A tryptophan on an exposed strand is the landmark of this site on the minor capsid protein from Bacillus. Beside the strand lie helices bearing aromatic side chains and lysines. The binder is a 63-residue minibinder.

Target sequence: MIKFKVKAEMKGADKKLSKYHQAAQPIFSSEVLKDSNYYAPQHTGNLIASSQRSSDFERGKLVWDTEYAQRLYYNPQYNFSKDKNPNARGLWFEAAKSSFSGRWKKTLEALKKRYI

Starting binder: MSSKYLVIIAIVVKIIFAYLSLVLLTDPDDEEEIDKFIDKVLEIARKNEDDPDKVEEEAKKLL

Modelled complex:
Amino acid sequence: MIKFKVKAEMKGADKKLSKYHQAAQPIFSSEVLKDSNYYAPQHTGNLIASSQRSSDFERGKLVWDTEYAQRLYYNPQYNFSKDKNPNARGLWFEAAKSSFSGRWKKTLEALKKRYI
Amino acid sequence: MSSKYLVIIAIVVKIIFAYLSLVLLTDPDDEEEIDKFIDKVLEIARKNEDDPDKVEEEAKKLL
Repeated sequence: MIKFKVKAEMKGADKKLSKYHQAAQPIFSSEVLKDSNYYAPQHTGNLIASSQRSSDFERGKLVWDTEYAQRLYYNPQYNFSKDKNPNARGLWFEAAKSSFSGRWKKTLEALKKRYI
Repeated sequence: MSSKYLVIIAIVVKIIFAYLSLVLLTDPDDEEEIDKFIDKVLEIARKNEDDPDKVEEEAKKLL
């Protein structure tokens, strides 16, 4: 008896979670992209522009699609120019996580209250 | 051709979003566990940096 009530309540929660995911996913993805690009190397701007062009916010896919993106990301010891972006570094998503993950949680909490 | 996408992020945000949504349903204040989860996903991405489908497949196992 209790198992059936729990399954029914979880299915109802799954529907609300699905609506929340559908509405919130692109907002969350866009915020994370912006925060990651706060730290992204900027020489010509092509790396950041590629992420805006190639990302799929509705599917939660952030993509930097230049030929050098992977090399710059995984070599944080490189000397990154600060002329265009004073915060430029490798591992720019991990830097954004360290700086902004609390705000990401707050964003999702606010969106949860709207839809759940 | 040696063109490479940085695919670790292509999948990771979706999985981080799914995890954070689950945490908000159960234990919304555990930021250390959130950091540990994200670090696990990043490690999977680093180990499979040329294979986004494998990153998604392996990271989903953490959920």

All structures and outcomes here are computed, so the rankings reflect predictions and no measured affinity. Each step makes one or more swaps in the template, the best binder so far, and is compared with it.

Step 1. Binder K14, in the first helix, rests on the target's loop residue G60 and shares a backbone hydrogen bond with it. What does K14G do?

Result: The ranking is essentially unchanged, and the template stays. Glycine keeps the hydrogen bond, which needs no side chain, suggesting that the lysine adds little. Elsewhere, binder L20 loses contact with target F28, and binder L24 with target K105.

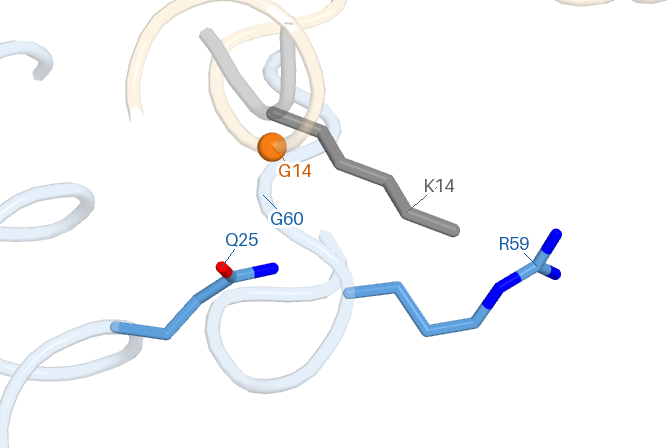
K14G near target Q25, R59 and G60, with the old side chain gray, the new one orange and target residues blue. Only one of the repeated predictions is pictured each time, with dashes for its possible hydrogen bonds; the text counts only contacts that most of the models share.

Step 2. Further along that helix, binder L25 packs against target L17. How does L25E compare?

Result: It comes out ahead in the prediction and becomes the template. E25 forms a salt bridge with target K112, and binder D35 gains another with target K97. An acid probably suits this spot because a positive charge lies within reach.

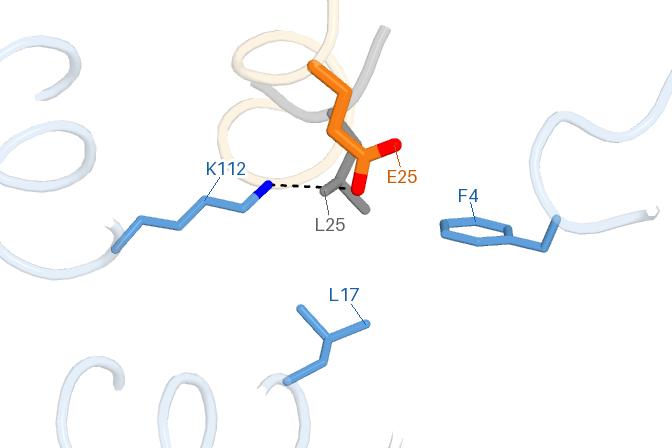
L25E with target F4, L17 and K112.

Step 3. Binder E25 now pairs with target K112. What follows from E25A?

Result: The variant ranks lower, and the model cannot place it reliably. Alanine has neither the charge nor the length to engage the lysine, which supports the salt bridge as the source of the previous gain.

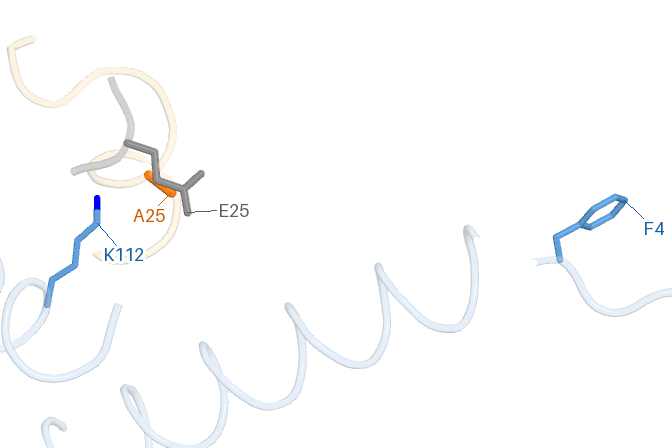
E25A with target F4 and K112.

Step 4. Binder F17, mid-helix, nestles among target Y20, H21, A24, Q25, F28 and L108, while binder E25 bridges to target K112. How do F17W and E25S fare together?

Result: They come out behind. W17 keeps only target F28 and L108, and S25 touches K112 without a salt bridge. Binder Y19 picks up target V6, while binder L20 leaves target F28. Either a poor fit for the larger ring or the missing charge could be responsible.

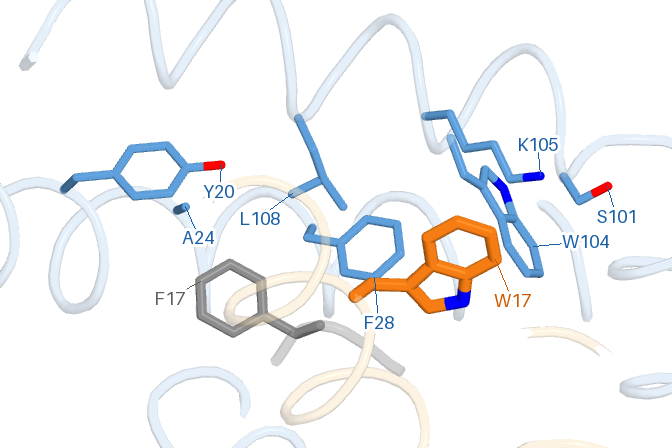
F17W among target Y20, A24, F28, S101, W104, K105 and L108.

Step 5. Binder F17 fills its pocket, and one turn away binder S21 hydrogen-bonds to target Y20. What about F17Q with S21Y?

Result: This pair ranks lower, with no dependable binding pose. Glutamine puts a polar amide where a ring was packed, and tyrosine may be too bulky for the serine's place. Their effects cannot be separated.

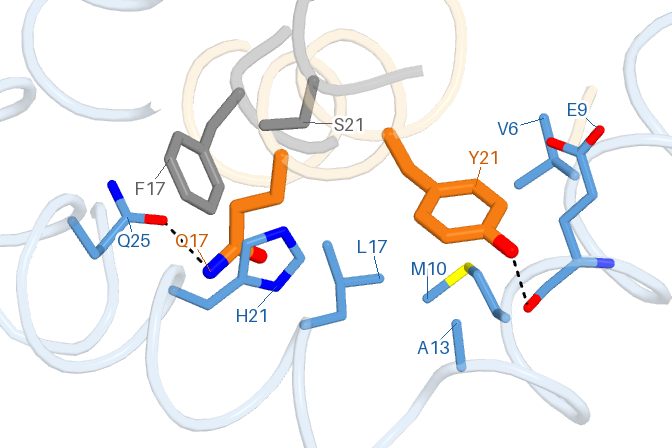
F17Q and S21Y with target V6, E9, M10, A13, L17, H21 and Q25.

Step 6. Binder V13 starts the first helix against target F28, S29, V32, G60 and L62. Binder L42, in the second helix, lies on target F93 and E94. Where do V13I and L42Y land?

Result: Behind the template, and their placement is uncertain. Both swaps add bulk where packing already exists, so crowding at either position is plausible.

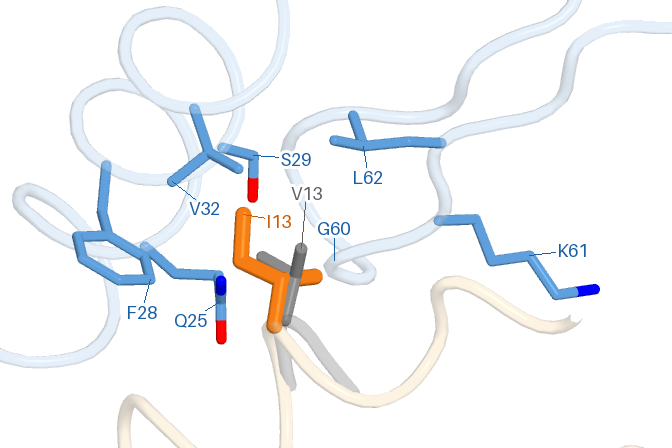
V13I, laid onto the earlier design's pose, with target Q25, F28, S29, V32, G60, K61 and L62.

Step 7. Binder S21 hydrogen-bonds to target Y20, while its neighbor L22 has no lasting target contact. What is the effect of S21P and L22I?

Result: The design ranks far lower, and no clear pose emerges. Proline removes the hydroxyl and interrupts a helix's backbone hydrogen bonding. That makes it the likelier cause, although it is not tested alone.

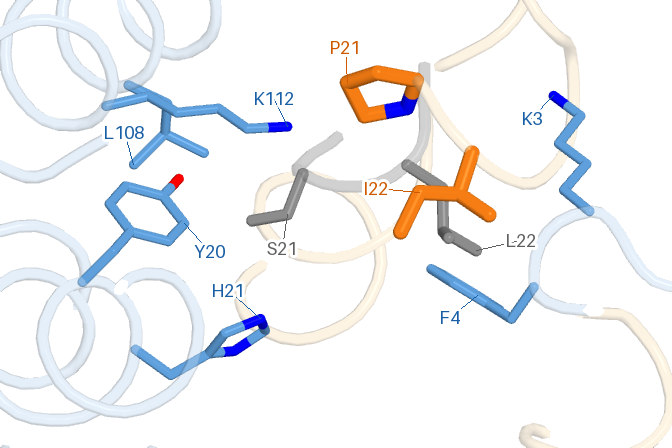
S21P and L22I, laid onto the earlier design's pose, with target K3, F4, Y20, H21, L108 and K112.

Step 8. Binder F17 sits in the pocket by target F28, and binder D35, in the second helix, pairs with target K97. How does the prediction treat F17Y with D35Y?

Result: It puts them far behind, without a trustworthy pose. The added hydroxyl at 17 may lack room or a partner, and tyrosine at 35 cannot make a salt bridge. Either could account for the drop.

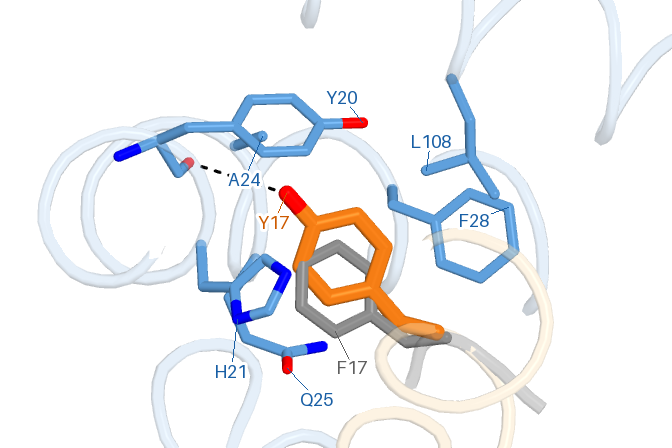
F17Y among target Y20, H21, A24, Q25, F28 and L108.

Step 9. Late in the second helix, binder R46 leans on target Y74. What does R46S change?

Result: The ranking falls. S46 makes no steady contact with the target. Arginine's long chain and flat tip can lie against an aromatic ring, and serine is probably too short to reach it.

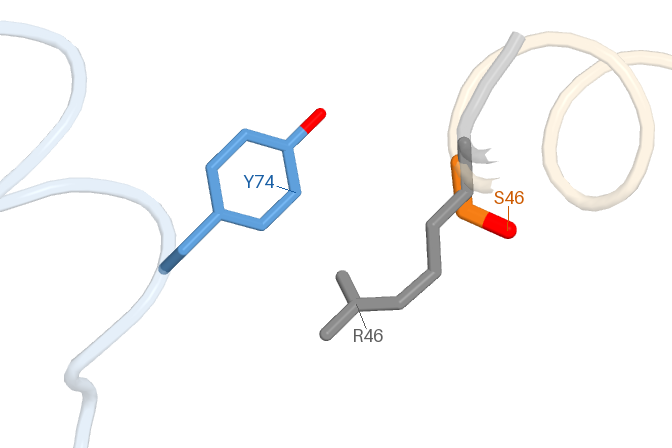
R46S beside target Y74.

Step 10. Binder L20 packs on target F28 and L108, and binder I38, in the second helix, on target F93 and K97. How do L20Y and I38M rank?

Result: Lower than the template, with the complex poorly defined. Both replacements can still make hydrophobic contacts, so shape may be the difficulty at one or both positions.

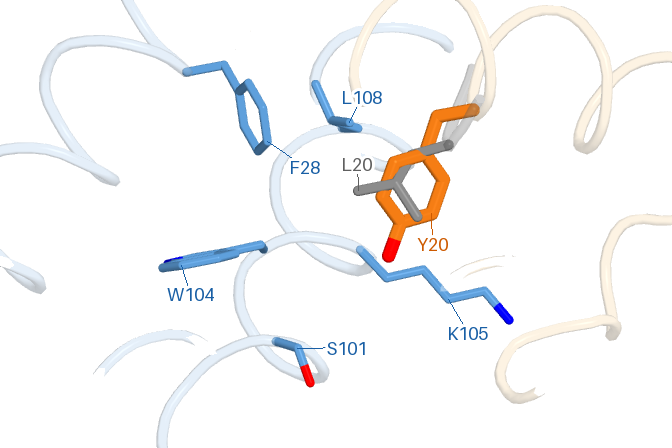
L20Y with target F28, S101, W104, K105 and L108.

Step 11. The ring of binder F17 spans the pocket from target Y20 to L108. What happens with F17A alone?

Result: The variant comes out far behind and finds no reliable position. This single swap isolates the residue's importance: a methyl group presumably leaves most of the pocket empty.

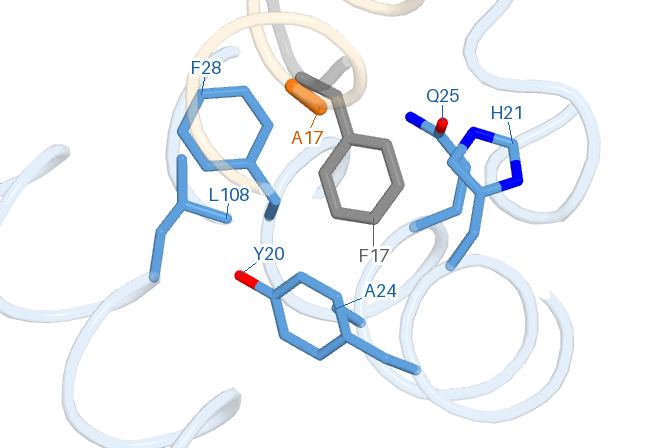
F17A among target Y20, H21, A24, Q25, F28 and L108.

Step 12. Binder I8, in the loop just before the binder's strand, has no consistent target contact. What does I8T bring?

Result: It ranks higher and is carried forward. T8 packs on target V63. Next door, binder I9 gains a backbone hydrogen bond with target W64 and packing on Y74. Binder K14 also gains packing on target G60, though binder D35 loses its bridge to target K97. Threonine is smaller and more polar but still favors an extended backbone, which may help the two strands pair.

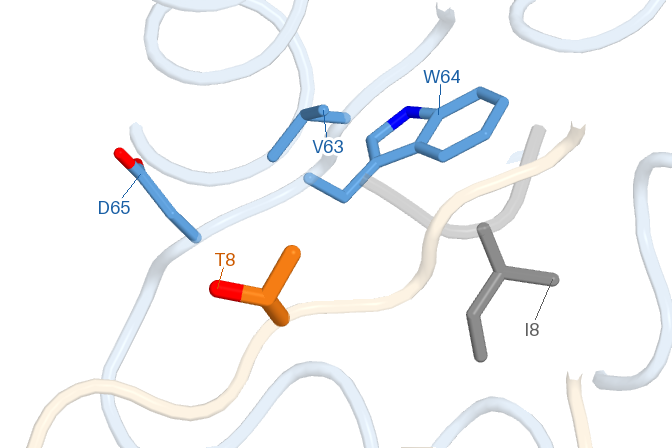
I8T, with the old binder laid onto the new pose, beside target V63, W64 and D65.

Step 13. Binder A10, on the strand, only grazes target L62 and V63. Binder E49, in the loop after the second helix, packs on and hydrogen-bonds to target Q70. What comes of A10R with E49G?

Result: A far lower ranking, and no convincing pose. Arginine may be repelled by nearby target K61, while glycine removes the side chain facing Q70 and could loosen the loop. Neither explanation is tested separately.

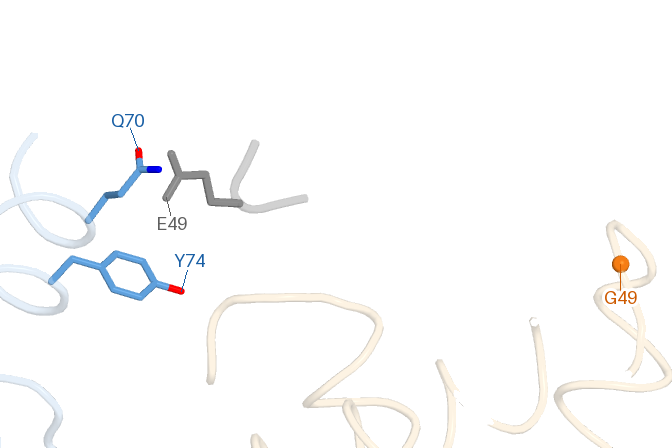
E49G, laid onto the earlier design's pose, with target Q70 and Y74.

Step 14. Binder V13 packs among target F28, S29, V32, G60 and L62, with a backbone hydrogen bond to G60. Binder I38 covers target F93 and K97. How do V13S and I38E do?

Result: The prediction leaves them far behind and cannot settle on a pose. Both put polar groups against largely hydrophobic surfaces, a likely cost even with a lysine near position 38.

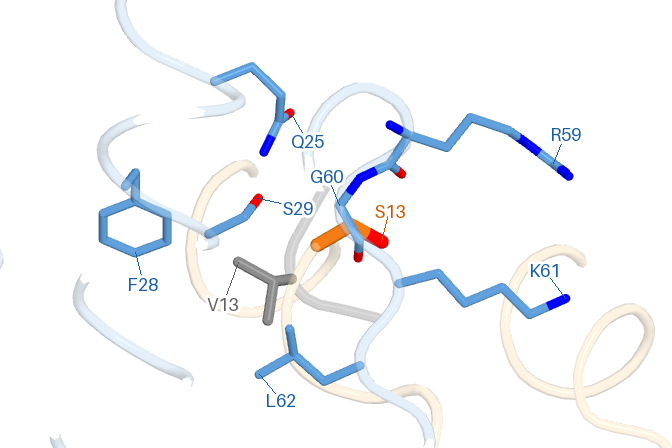
V13S, laid onto the earlier design's pose, with target Q25, F28, S29, R59, G60, K61 and L62.

Step 15. Binder I9 pairs its backbone with target W64 and packs on W64, A69, Q70, Y73 and Y74. Binder E56, in the third helix, forms salt bridges with target R59 and K61. What do I9E and E56M do?

Result: Together they rank far lower, with placement in doubt. One brings a charge into an aromatic cluster and the other removes a charge from a basic patch, so both may contribute.

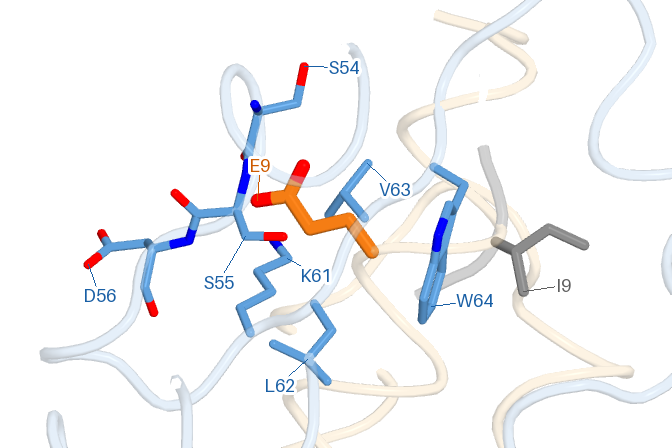
I9E, laid onto the earlier design's pose, with target S54, S55, D56, K61, L62, V63 and W64.

Step 16. Binder V7, in the opening loop, packs on target Q70 and shares a backbone hydrogen bond with T66. Binder K14 touches target Q25, R59 and G60 and keeps its backbone bond to G60. How do V7K and K14N compare?

Result: The pair comes out ahead and forms the new template. K7 keeps the valine's contacts and reaches target E67. N14 lets go of target Q25 but adds a hydrogen bond to the backbone of R59. Binder T8 and E49 gain backbone-mediated bonds to target Q70, replacing E49's earlier bond, and binder D35 regains target K97. Placing a lysine near a glutamate and removing one near an arginine could both help, but neither swap can claim the gain alone.

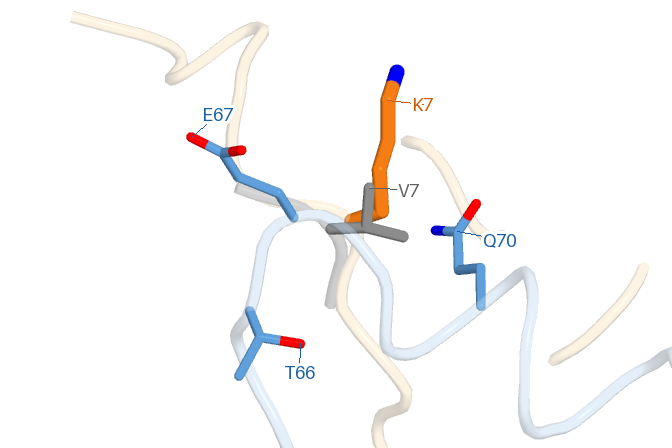
V7K with target T66, E67 and Q70.

Step 17. In this template, binder F17 still contacts target Y20, H21, A24, Q25, F28 and L108. What is the outcome of F17G?

Result: It ranks far lower. G17 scarcely brushes target F28 and L108. Binder I16 and L20 lose target F28, and binder I38 loses target F93, although binder D50 gains a hydrogen bond to target Q70. The ring appears to seat its neighbors as well as itself, and glycine may also weaken the helix.

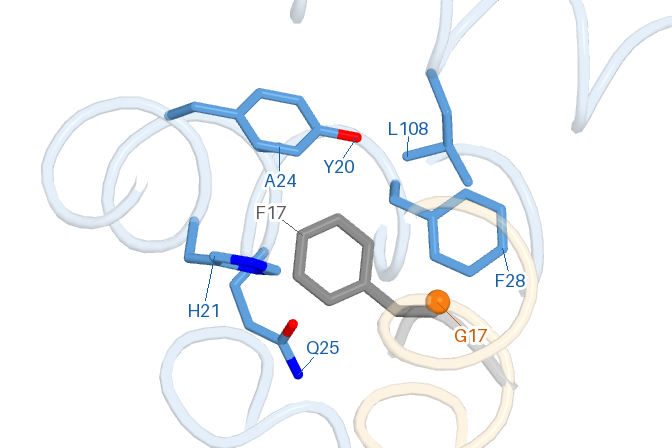
F17G among target Y20, H21, A24, Q25, F28 and L108.

Step 18. Binder A10 makes only glancing contact with target K61, L62 and V63. Binder E49 packs on target Q70 and has a backbone-mediated bond to it. Where do A10Y and E49R rank?

Result: Higher, and both are kept. Y10 packs on target K61 and V63, while R49 retains Q70 and adds Y74. Binder V13, L24 and D50 gain contacts with target F93, K105 and Q70, respectively, while binder residues 5 to 7 give up contacts with target T66 and E67. The larger side chains probably cover surface that was left open, though their separate shares are unknown.

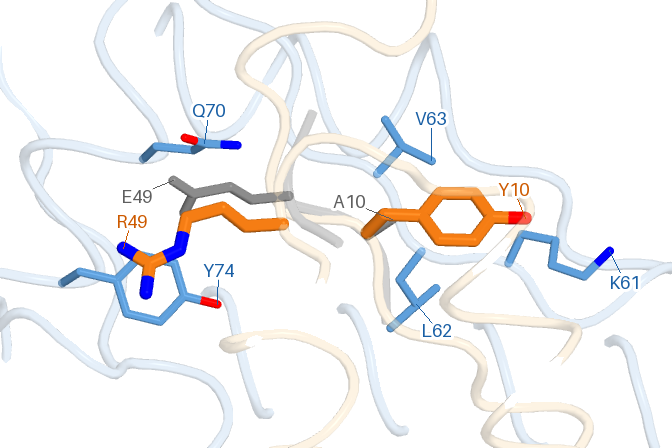
E49R and A10Y with target K61, L62, V63, Q70 and Y74.

This design is the overall best, carrying V7K, I8T, A10Y, K14N, L25E and E49R. It ranks far higher than the start, and its interface is predicted with confidence.

Final binder: MSSKYLKTIYIVVNIIFAYLSLVLETDPDDEEEIDKFIDKVLEIARKNRDDPDKVEEEAKKLL

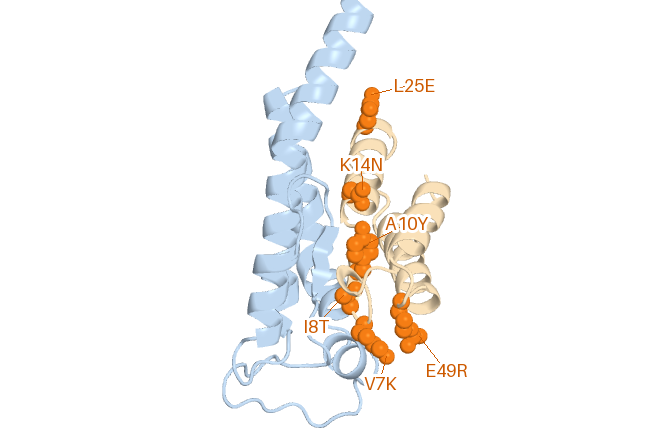
The final complex, with the target pale blue, the binder pale orange and side chains that differ from the start as orange spheres.

What does this target want from a binder? The predictions favor a phenylalanine at binder position 17, filling the pocket by target F28 and L108. Every variant replacing it ranks lower, and alanine or glycine alone is enough for a large drop. Around it they favor keeping aliphatic residues at binder 13, 20, 38 and 42 and serine at 21, although that evidence comes from paired swaps.

They also favor a binder strand paired with target L62 and W64, with threonine at 8, isoleucine at 9 in the aromatic cluster, and tyrosine at 10 over target K61 and V63. At binder 14, the backbone bond to target G60 persists with every side chain tried.

Around the rim, the favored design sets acids against target lysines: binder E25 with K112, D35 and D39 with K97, and E56 with K61. Binder arginines at 46 and 49 reach target Y74. The predictions argue against emptying the pocket or shortening binder E25 or R46 and, less directly, against polar groups or extra bulk in the hydrophobic core of the interface and proline in the first helix.